Client: The site I care about centres on a glutamate in a loop, with other acidic residues on either side. The target is a conjugal transfer protein from Lactobacillales.

Its sequence is: MFKVKVIDLPVFHNGKRYLKDDTLEIDKGHENPSIFEVLEEIEDNPFKGVKEITLRKALEDAEIDIPDGASRDSLIQLLIDNNLPI

My starting binder is an antibody Fv: VH: QVQLQQSGPRLVRPSQTLSLTCAISGDSVSSGKVFWSWIRQSPSRGLEWLGRTYFNILWRNDYAVSVKSRITVNPDTSRNQFTLQLNSVTPEDTALYYCARYDRYSDGDKPRGFYWGQGTLVTVSS VL: QSALTQPASVSGSPGQSITISCTGTSSNVGYSKYVSWYQQHPDKAPKVLLYEVSKRPSGVSSRFSGSKSGNTASLTISGLQAEDQADYHCSSRTNKREYVFGGGTKLTVL

Computed backbone of the complex, before any changes:
């Protein structure tokens, strides 16, 4: 993935709006130099291959409540929303 | 054995910054396994959790909503301690202040451990 | 006013069981598994009796037990002893990443 900065016009990515000078992460092959300035290359998806029990442990180690029946994607979103590492 | 020793002034004037220190023995402040916390107690407000710092890849903080604009909790790795700073104090900040060490998780079959300092009574008055 | 409601006092005789309630809202006790109970003797720091509703730290007697239903957590002390005379506090995480406490309950052993 790449960490990029929005150069000029607003961009929507994964349901979020990003304005000029905001930063976000995008997949390789989506870097458009007319839209984004590439700031650094990030290794691929940090959640790839991470077992669900490891995701749950990372949340519990920060005392983040996990809703009953939470999906793997929901666990990942909780980690992202709380700025927690894996 | 883990011990927490508190220090700091017992009298602070209104509008000043309250600063307290919690020295740690028997553990490292940089431990990735614990929360370093501040709690206070007063007759009028009872027990109040103020906030915590902990290390998880970076230093992280959680603060109570009621003091979030005024509080800072910092580790001090060179002196193996952590500190509380509370800005712009008023007489309502008069309380007995505790530092505490909370295990973040159970280790194997061992339950979480909890350690408290001795308490420091801080009076905010002219 | 305290965020969590506890009775101001409870009493019991040696050998009896007593229960102390801690009532909050769907934003704290009803939201979180991170509910704790503390015992505090006069002029002492609080001691954690239970964490995560019903889990005991090392050295805490199994006479202390906890449960939660809806917005209410309960501490039960069985086989009441004179040394159990103390103040008891509850706490809960909230949906705002903080802890809140009850007003405390004074337990008298008669």
């Amino acid at each position: 993935m790449f960490k990029v900065k929005v150069i000029d016009l607003p961009v929507f990515h994964n349901g979020k709006r990003y304005l000029k000078d905001d930063t976000l992460e995008i997949d390789k092959g989506h870097e458009n130099p007319s839209i984004f300035e590439v700031l650094e290359e990030i290794e691929d998806n940090p959640f790839k291959g991470v077992k669900e029990i490891t995701l749950r442990k990372a949340l519990e180690d920060a005392e983040i409540d996990i809703p009953d029946g939470a999906s793997r994607d929901s666990l990942i979103q909780l980690l992202i929303d709380n700025n927690l590492p894996i | 054995q883990v011990q927490l020793q508190q220090s700091g002034p017992r009298l602070v004037r209104p509008s000043q910054t309250l600063s307290l220190t919690c020295a740690i023995s028997g553990d490292s402040v940089s431990s990735g396994k614990v929360f370093w916390s501040w709690i206070r107690q007063s007759p009028s407000r009872g027990l109040e959790w103020l906030g915590r710092t902990y290390f998880n890849i970076l230093w992280r903080n959680d603060y109570a909503v009621s003091v979030k604009s005024r509080i800072t909790v910092n580790p001090d790795t060179s002196r193996n301690q952590f500190t509380l700073q509370l800005n712009s104090v008023t007489p309502e900040d008069t309380a007995l202040y505790y530092c505490a060490r909370y295990d973040r998780y159970s280790d194997g079959d061992k339950p979480r451990g909890f350690y408290w300092g001795q308490g420091t009574l801080v009076t905010v008055s002219s | 006013q305290s965020a969590l409601t506890q009775p101001a006092s409870v009493s019991g005789s040696p050998g009896q069981s007593i229960t102390i309630s801690c009532t909050g809202t769907s934003s704290n006790v009803g939201y979180s598994k991170y509910v704790s109970w503390y015992q505090q003797h006069p002029d002492k720091a609080p001691k954690v009796l239970l964490y995560e509703v019903s889990k005991r730290p090392s050295g805490v007697s199994s006479r202390f037990s906890g449960s939660k239903s809806g917005n209410t957590a309960s501490l039960t002390i069985s086989g009441l002893q004179a040394e159990d005379q103390a103040d008891y506090h509850c706490s809960s995480r909230t949906n705002k990443r903080e802890y809140v406490f009850g007003g405390g309950t004074k337990l008298t052993v008669l």

Consultant: That glutamate is target E63. I'll mark binder residues HC for heavy chain and LC for light chain, numbered sequentially along each; unmarked residues are the target's. At the start, E63 forms salt bridges with HC R52 and HC R112 and a hydrogen bond with LC Y99. All structures and binding changes here come from a model's assessment of each variant's interface, so they are computed, not measured.

Client: What does the first trial, LC R97→A, do?

Consultant: That arginine rests against I64 and N82 and hydrogen-bonds to N82. With alanine the design ranks worse, and the model cannot place it reliably. A methyl group is probably too short to reach this edge of the site. The start remains the working design.

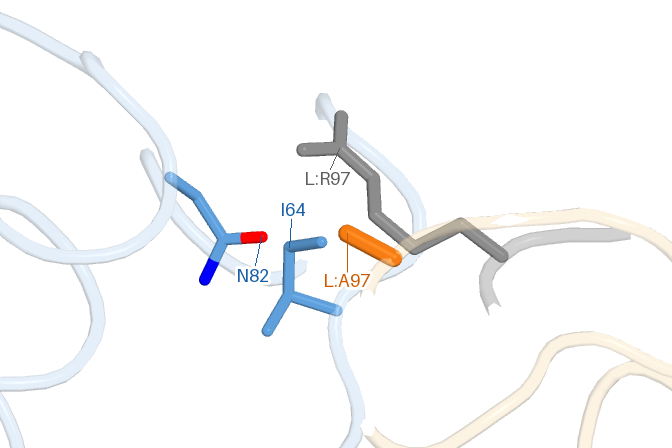
LC R97→A near target I64 and N82, with the old side chain gray, the new one orange and target residues blue. The close-ups each come from a single predicted structure, whose polar contacts are dashed; only those that persist from model to model count as bonds in the text.

Client: How about LC Y34→F with LC Y99→T?

Consultant: LC Y34 lies against E63 and D65, while LC Y99 hydrogen-bonds to E63. The pair is a large predicted loss, with no dependable pose. Removing the tyrosine hydroxyls may deprive this acidic loop of well-placed donors, though the two mutations cannot be judged separately.

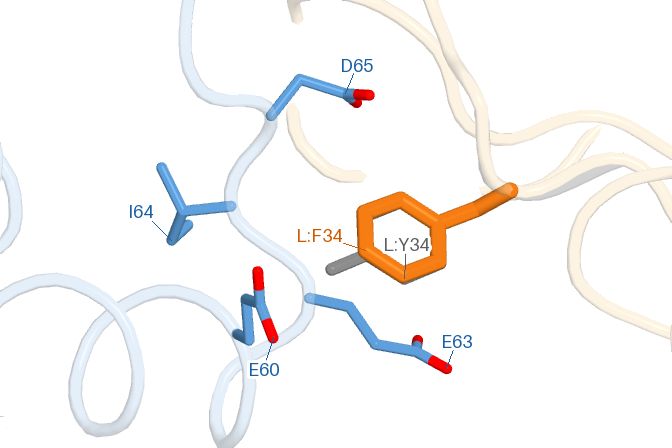
LC Y34→F, laid onto the earlier pose, with target E60, E63, I64 and D65.

Client: And HC N56→D?

Consultant: The asparagine, in CDR-H2, touches P85. By the model, the variant is far less likely to bind, and its placement is uncertain. Aspartate has nearly the same shape, so the likely trouble is a negative charge facing an acidic surface, or the loss of the amide donor.

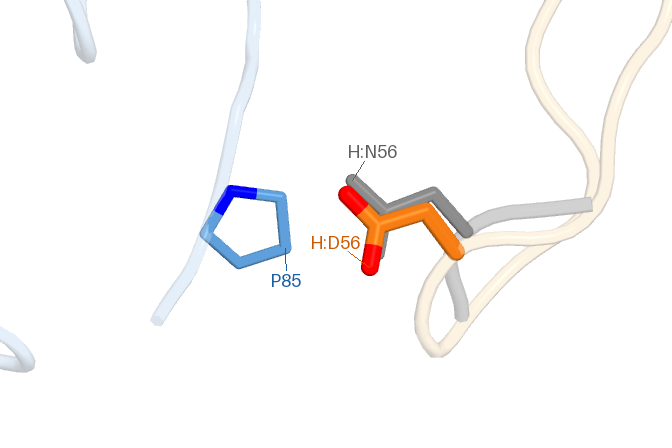
HC N56→D beside target P85.

Client: What happens with LC S32→Y?

Consultant: This CDR-L1 serine hydrogen-bonds to D65. Tyrosine ranks far worse. There is no trustworthy structure to inspect, but a bulky ring plausibly cannot fit where a small hydroxyl meets the aspartate.

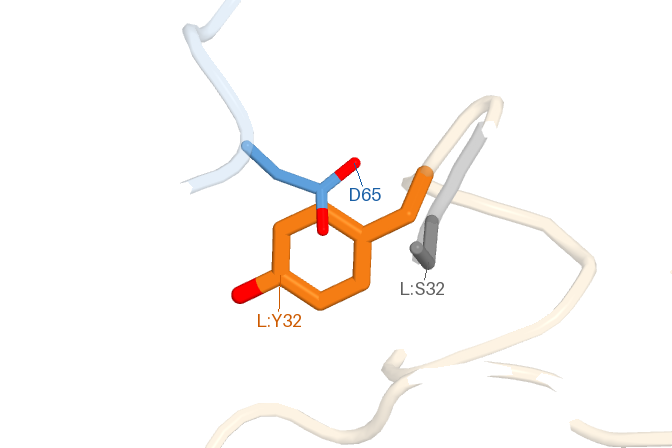
LC S32→Y, overlaid on the earlier pose, beside target D65.

Client: Suppose we combine HC R52→K and HC R104→N.

Consultant: HC R52 bonds to the A62 backbone as well as pairing with E63, and HC R104 bonds to the D61 backbone. The combination is predicted to be harmful, so we still work from the start. The new contacts are unclear. Lysine may be unable to bridge as arginine does, and asparagine gives up charge and reach; either could matter.

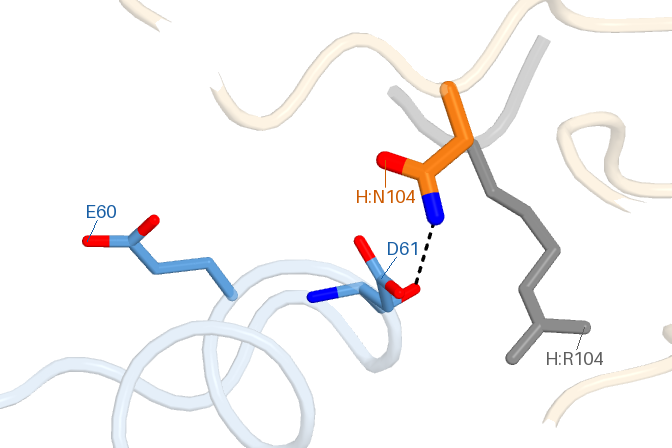
HC R104→N with target E60 and D61.

Client: What about HC I57→L with HC R104→K?

Consultant: The isoleucine touches P85, and the arginine has that bond to the D61 backbone. This variant is a better predicted binder and becomes the working design. HC L57 sits against I86, while HC K104 forms a salt bridge with D61, despite lying near the positive K57. HC F35 and HC Y54 also gain contact with D61, though HC R60 loses its bond to the N83 backbone. Closer engagement of D61 may explain the gain, but neither mutation can take sole credit.

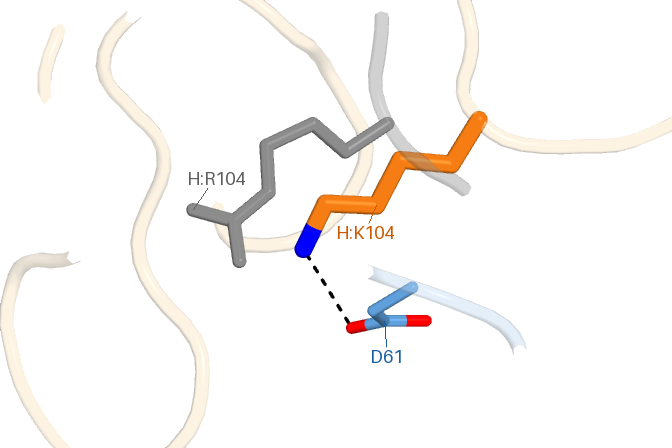
HC R104→K beside target D61.

Client: From there, how do HC Y54→T and HC K104→S fare?

Consultant: HC Y54 leans on D61 and A62, and HC K104 pairs with D61. The result ranks far worse. The binder shifts, HC T54 has no consistent partner, and HC S104 touches D61 and bonds to its backbone. HC N56 loses the hydrogen bond it makes to D61 in the working design. The shorter, neutral side chains probably hold that aspartate poorly.

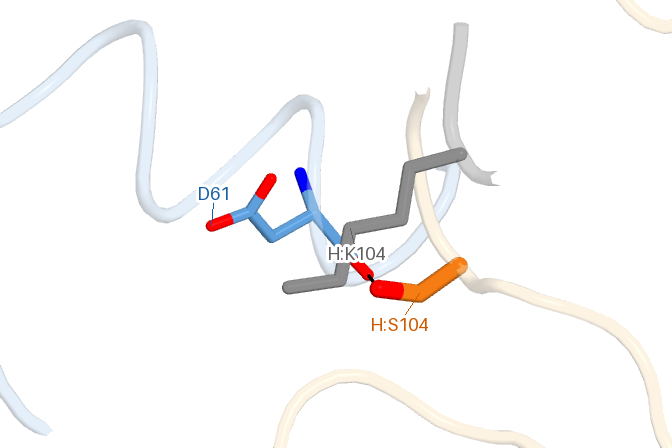
HC K104→S beside target D61.

Client: What does LC R97→N do?

Consultant: In the working design, the arginine lies along N82 and L84 and bonds to the N82 backbone. Asparagine is a predicted loss. It only grazes A62, I64 and N82, and heavy-chain contacts with D61 slip too. Together with the alanine result, this suggests the position needs arginine's reach, and perhaps its charge.

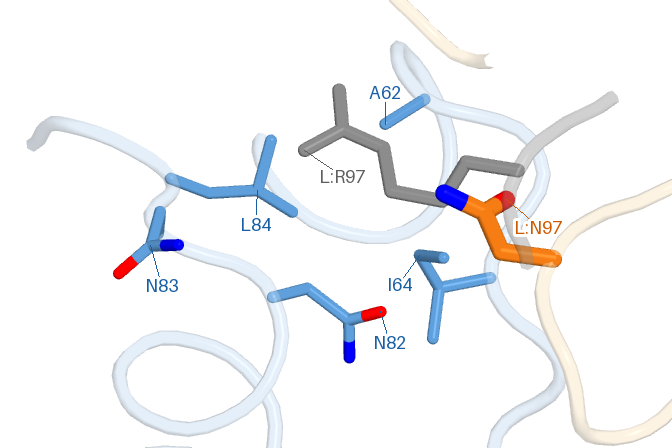
LC R97→N among target A62, I64, N82, N83 and L84.

Client: And LC R97→N together with HC F35→K?

Consultant: Besides the arginine at N82 and L84, that replaces a ring resting on D61 and E63. The model finds this variant far less likely to bind and gives no reliable pose. Since the drop exceeds that of LC R97→N alone, the lysine seems to add harm. Positive charge is apparently no substitute for a ring here.

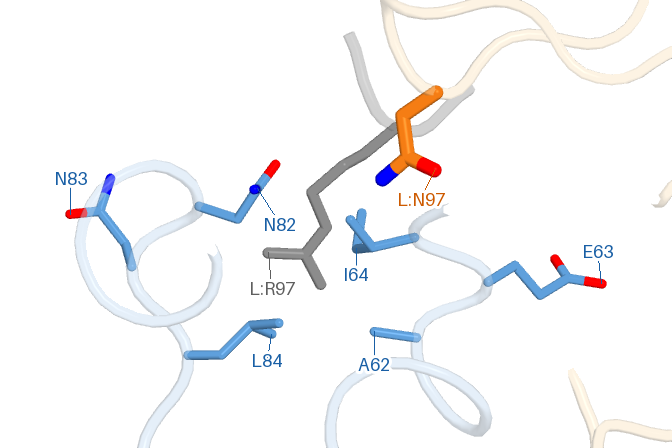
LC R97→N with target A62, E63, I64, N82, N83 and L84.

Client: How about HC Y54→F plus HC K104→I?

Consultant: The tyrosine contacts D61 and A62, and the lysine makes its salt bridge to D61. This is a much poorer predicted binder, whose position the model leaves unsettled. Both mutations remove polar groups, which could leave the carboxylate in unfavorably greasy surroundings.

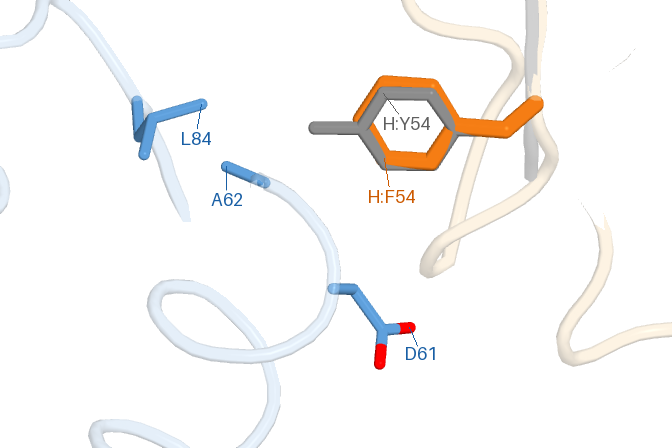
HC Y54→F, laid onto the earlier pose, with target D61, A62 and L84.

Client: What comes of HC Y105→R with HC R112→K?

Consultant: Both are in CDR-H3, where HC Y105 only brushes K57 and D61 and HC R112 forms a salt bridge with E63. The pair is a predicted gain, and both are carried forward. HC R105 makes a salt bridge to D61, although K57 is close. HC K112 hardly reaches E63, and HC Y54 loses touch with A62. I infer that extra charge at D61 outweighs the loss at E63, which has other partners, but the mutations are not tested apart.

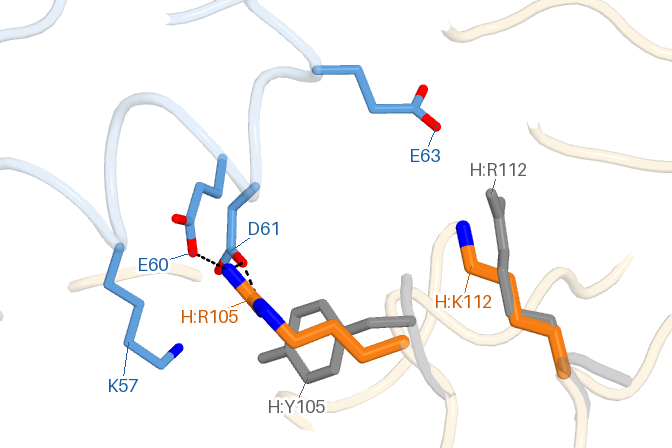
HC Y105→R and HC R112→K with target K57, E60, D61 and E63.

Client: And HC Y54→I with HC N56→Q?

Consultant: HC Y54 touches D61, while HC N56 fits against A58 and D61 and hydrogen-bonds to the latter. Replacing them is predicted to be very harmful. In a shifted pose, HC I54 finds no lasting contact and HC Q56 merely skims L84 and P85. The salt bridges from HC R52 to E63 and HC K104 to D61 disappear. The original pair may help seat the whole heavy chain.

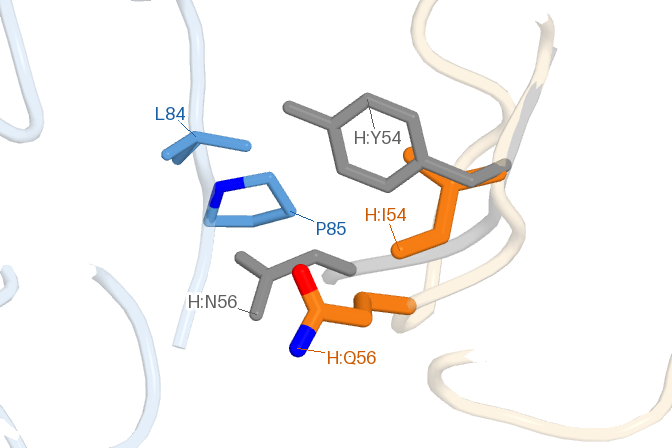
HC N56→Q and HC Y54→I near target L84 and P85, with the old binder laid onto the new pose.

Client: What about HC R105→K and LC R93→L?

Consultant: HC R105 pairs with D61. LC R93 lies against E63 and bonds to the backbone of A62 and E63. The variant ranks far worse. HC K105 makes no stable contact, and LC L93 still touches E63 but without the hydrogen bonds. HC R52 also lets go of the A62 backbone. Arginine's long reach and spread of donors probably matter at one or both positions.

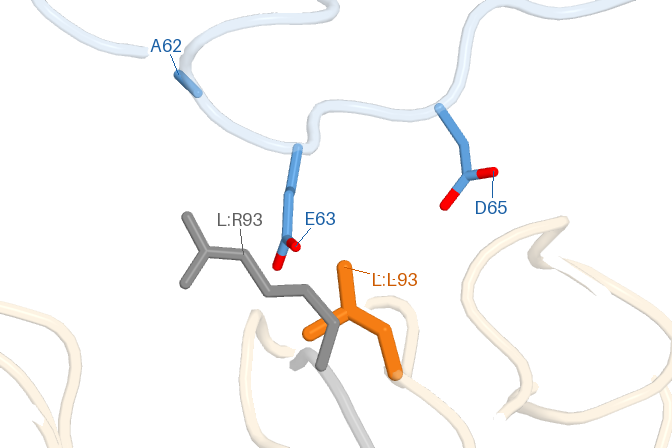
LC R93→L with target A62, E63 and D65.

Client: How does HC N56→K with HC K112→N turn out?

Consultant: The asparagine sits at A58 and D61, bonding to D61, and the lysine only just meets E63. The outcome is a large predicted loss. HC K56 gains a salt bridge to D61 and touches P85, but HC F35 and HC Y54 come away from D61, and HC L57 from I86. The longer side chain may disturb its neighbors' fit, though the lost charge at HC 112 could contribute.

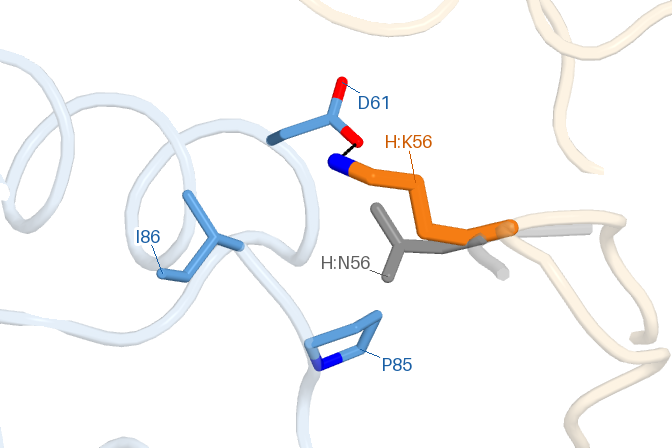
HC N56→K with target D61, P85 and I86, the old binder overlaid on the new pose.

Client: What does HC F35→Y do?

Consultant: This CDR-H1 ring rests on D61 and E63. The mutation is predicted to be helpful and joins the working design. Tyrosine keeps those contacts and adds a hydrogen bond to the D61 backbone. As the only change, it earns the credit, most likely because its hydroxyl finds a partner while the ring keeps its place.

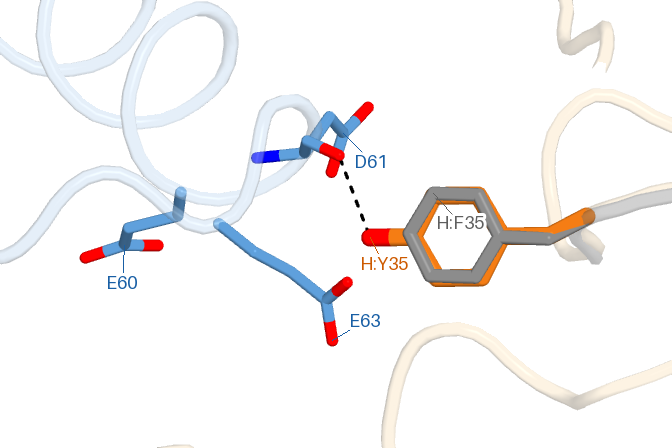
HC F35→Y with target E60, D61 and E63.

Client: And HC Y54→H with LC Y34→K?

Consultant: HC Y54 contacts D61, and LC Y34 spans E63 and D65. These mutations make a much poorer predicted binder. Histidine still touches D61, and lysine forms a salt bridge with E63 but leaves D65. HC R52 loses its bond to A62, and HC R60 its contact with L84. Again, an added charge pair seems unable to replace the fit of the original residues, though I cannot say which tyrosine matters more.

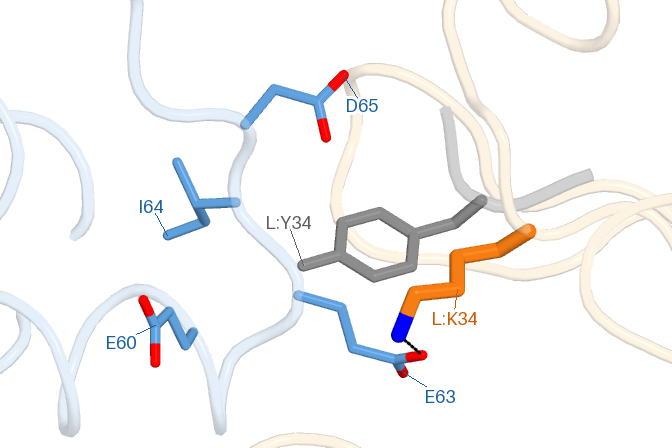
LC Y34→K with target E60, E63, I64 and D65.

Client: What happens with HC Y35→F and HC K104→R?

Consultant: Both restore starting residues. HC Y35 touches D61 and E63 and bonds to the D61 backbone, while HC K104 pairs with the D61 side chain. The variant ranks far worse, so the working design stands. The binder moves: HC F35 lies on A62 and E63, and HC R104 turns to E63 and the E60 backbone. HC Y54 loses its contact with D61 and HC N56 its hydrogen bond, although HC K33 picks that aspartate up. Probably the tyrosine and lysine together keep the heavy chain aligned on D61.

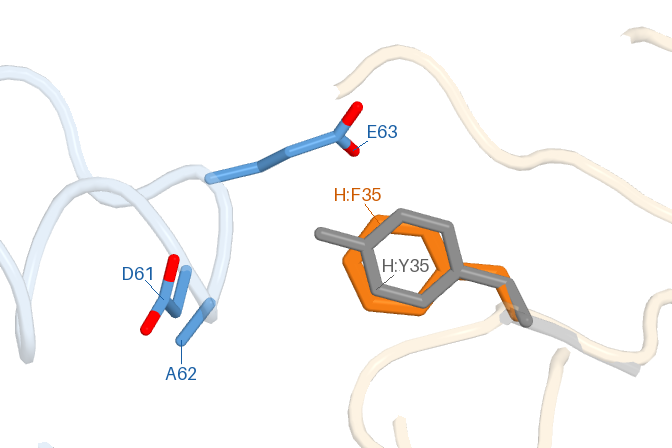
HC Y35→F with target D61, A62 and E63, the old binder laid onto the new pose.

Client: Which design is best overall?

Consultant: The one carrying HC F35→Y, HC I57→L, HC R104→K, HC Y105→R and HC R112→K, with the light chain unchanged. It ranks far better than the start, and the model is confident of its interface.

Its sequence is: VH: QVQLQQSGPRLVRPSQTLSLTCAISGDSVSSGKVYWSWIRQSPSRGLEWLGRTYFNLLWRNDYAVSVKSRITVNPDTSRNQFTLQLNSVTPEDTALYYCARYDKRSDGDKPKGFYWGQGTLVTVSS VL: QSALTQPASVSGSPGQSITISCTGTSSNVGYSKYVSWYQQHPDKAPKVLLYEVSKRPSGVSSRFSGSKSGNTASLTISGLQAEDQADYHCSSRTNKREYVFGGGTKLTVL

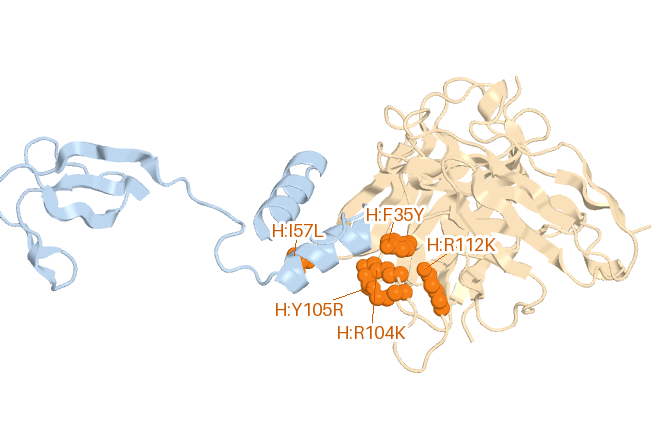
The whole final complex, with the target pale blue, the binder pale orange and side chains that differ from the start as orange spheres.

Client: So what does this target want from a binder?

Consultant: The predictions favor surrounding D61 and E63 with well-placed positive charges, hydrogen-bond donors and tyrosine rings. At D61, that means salt bridges from HC K104 and HC R105, a short neutral amide at HC N56, and the rings of HC Y35 and HC Y54. At E63 and the neighboring A62 backbone, it means the arginines HC R52 and LC R93, with LC Y34 and LC Y99 against the glutamate.

Toward the edges, they favor the small hydroxyl of LC S32 and the backbone of LC K33 at D65. The long arginines LC R97 and HC R60 lie on L84 and bond to nearby backbone, while the nonpolar HC L57 meets I86.

They argue against an acid at HC 56, bulk at LC 32 and a short side chain at LC 97. Replacing the interface tyrosines also looks costly, though that evidence comes from paired mutations. Even on this acidic site, avoid gaining a salt bridge at the expense of the packing and hydrogen bonds around it.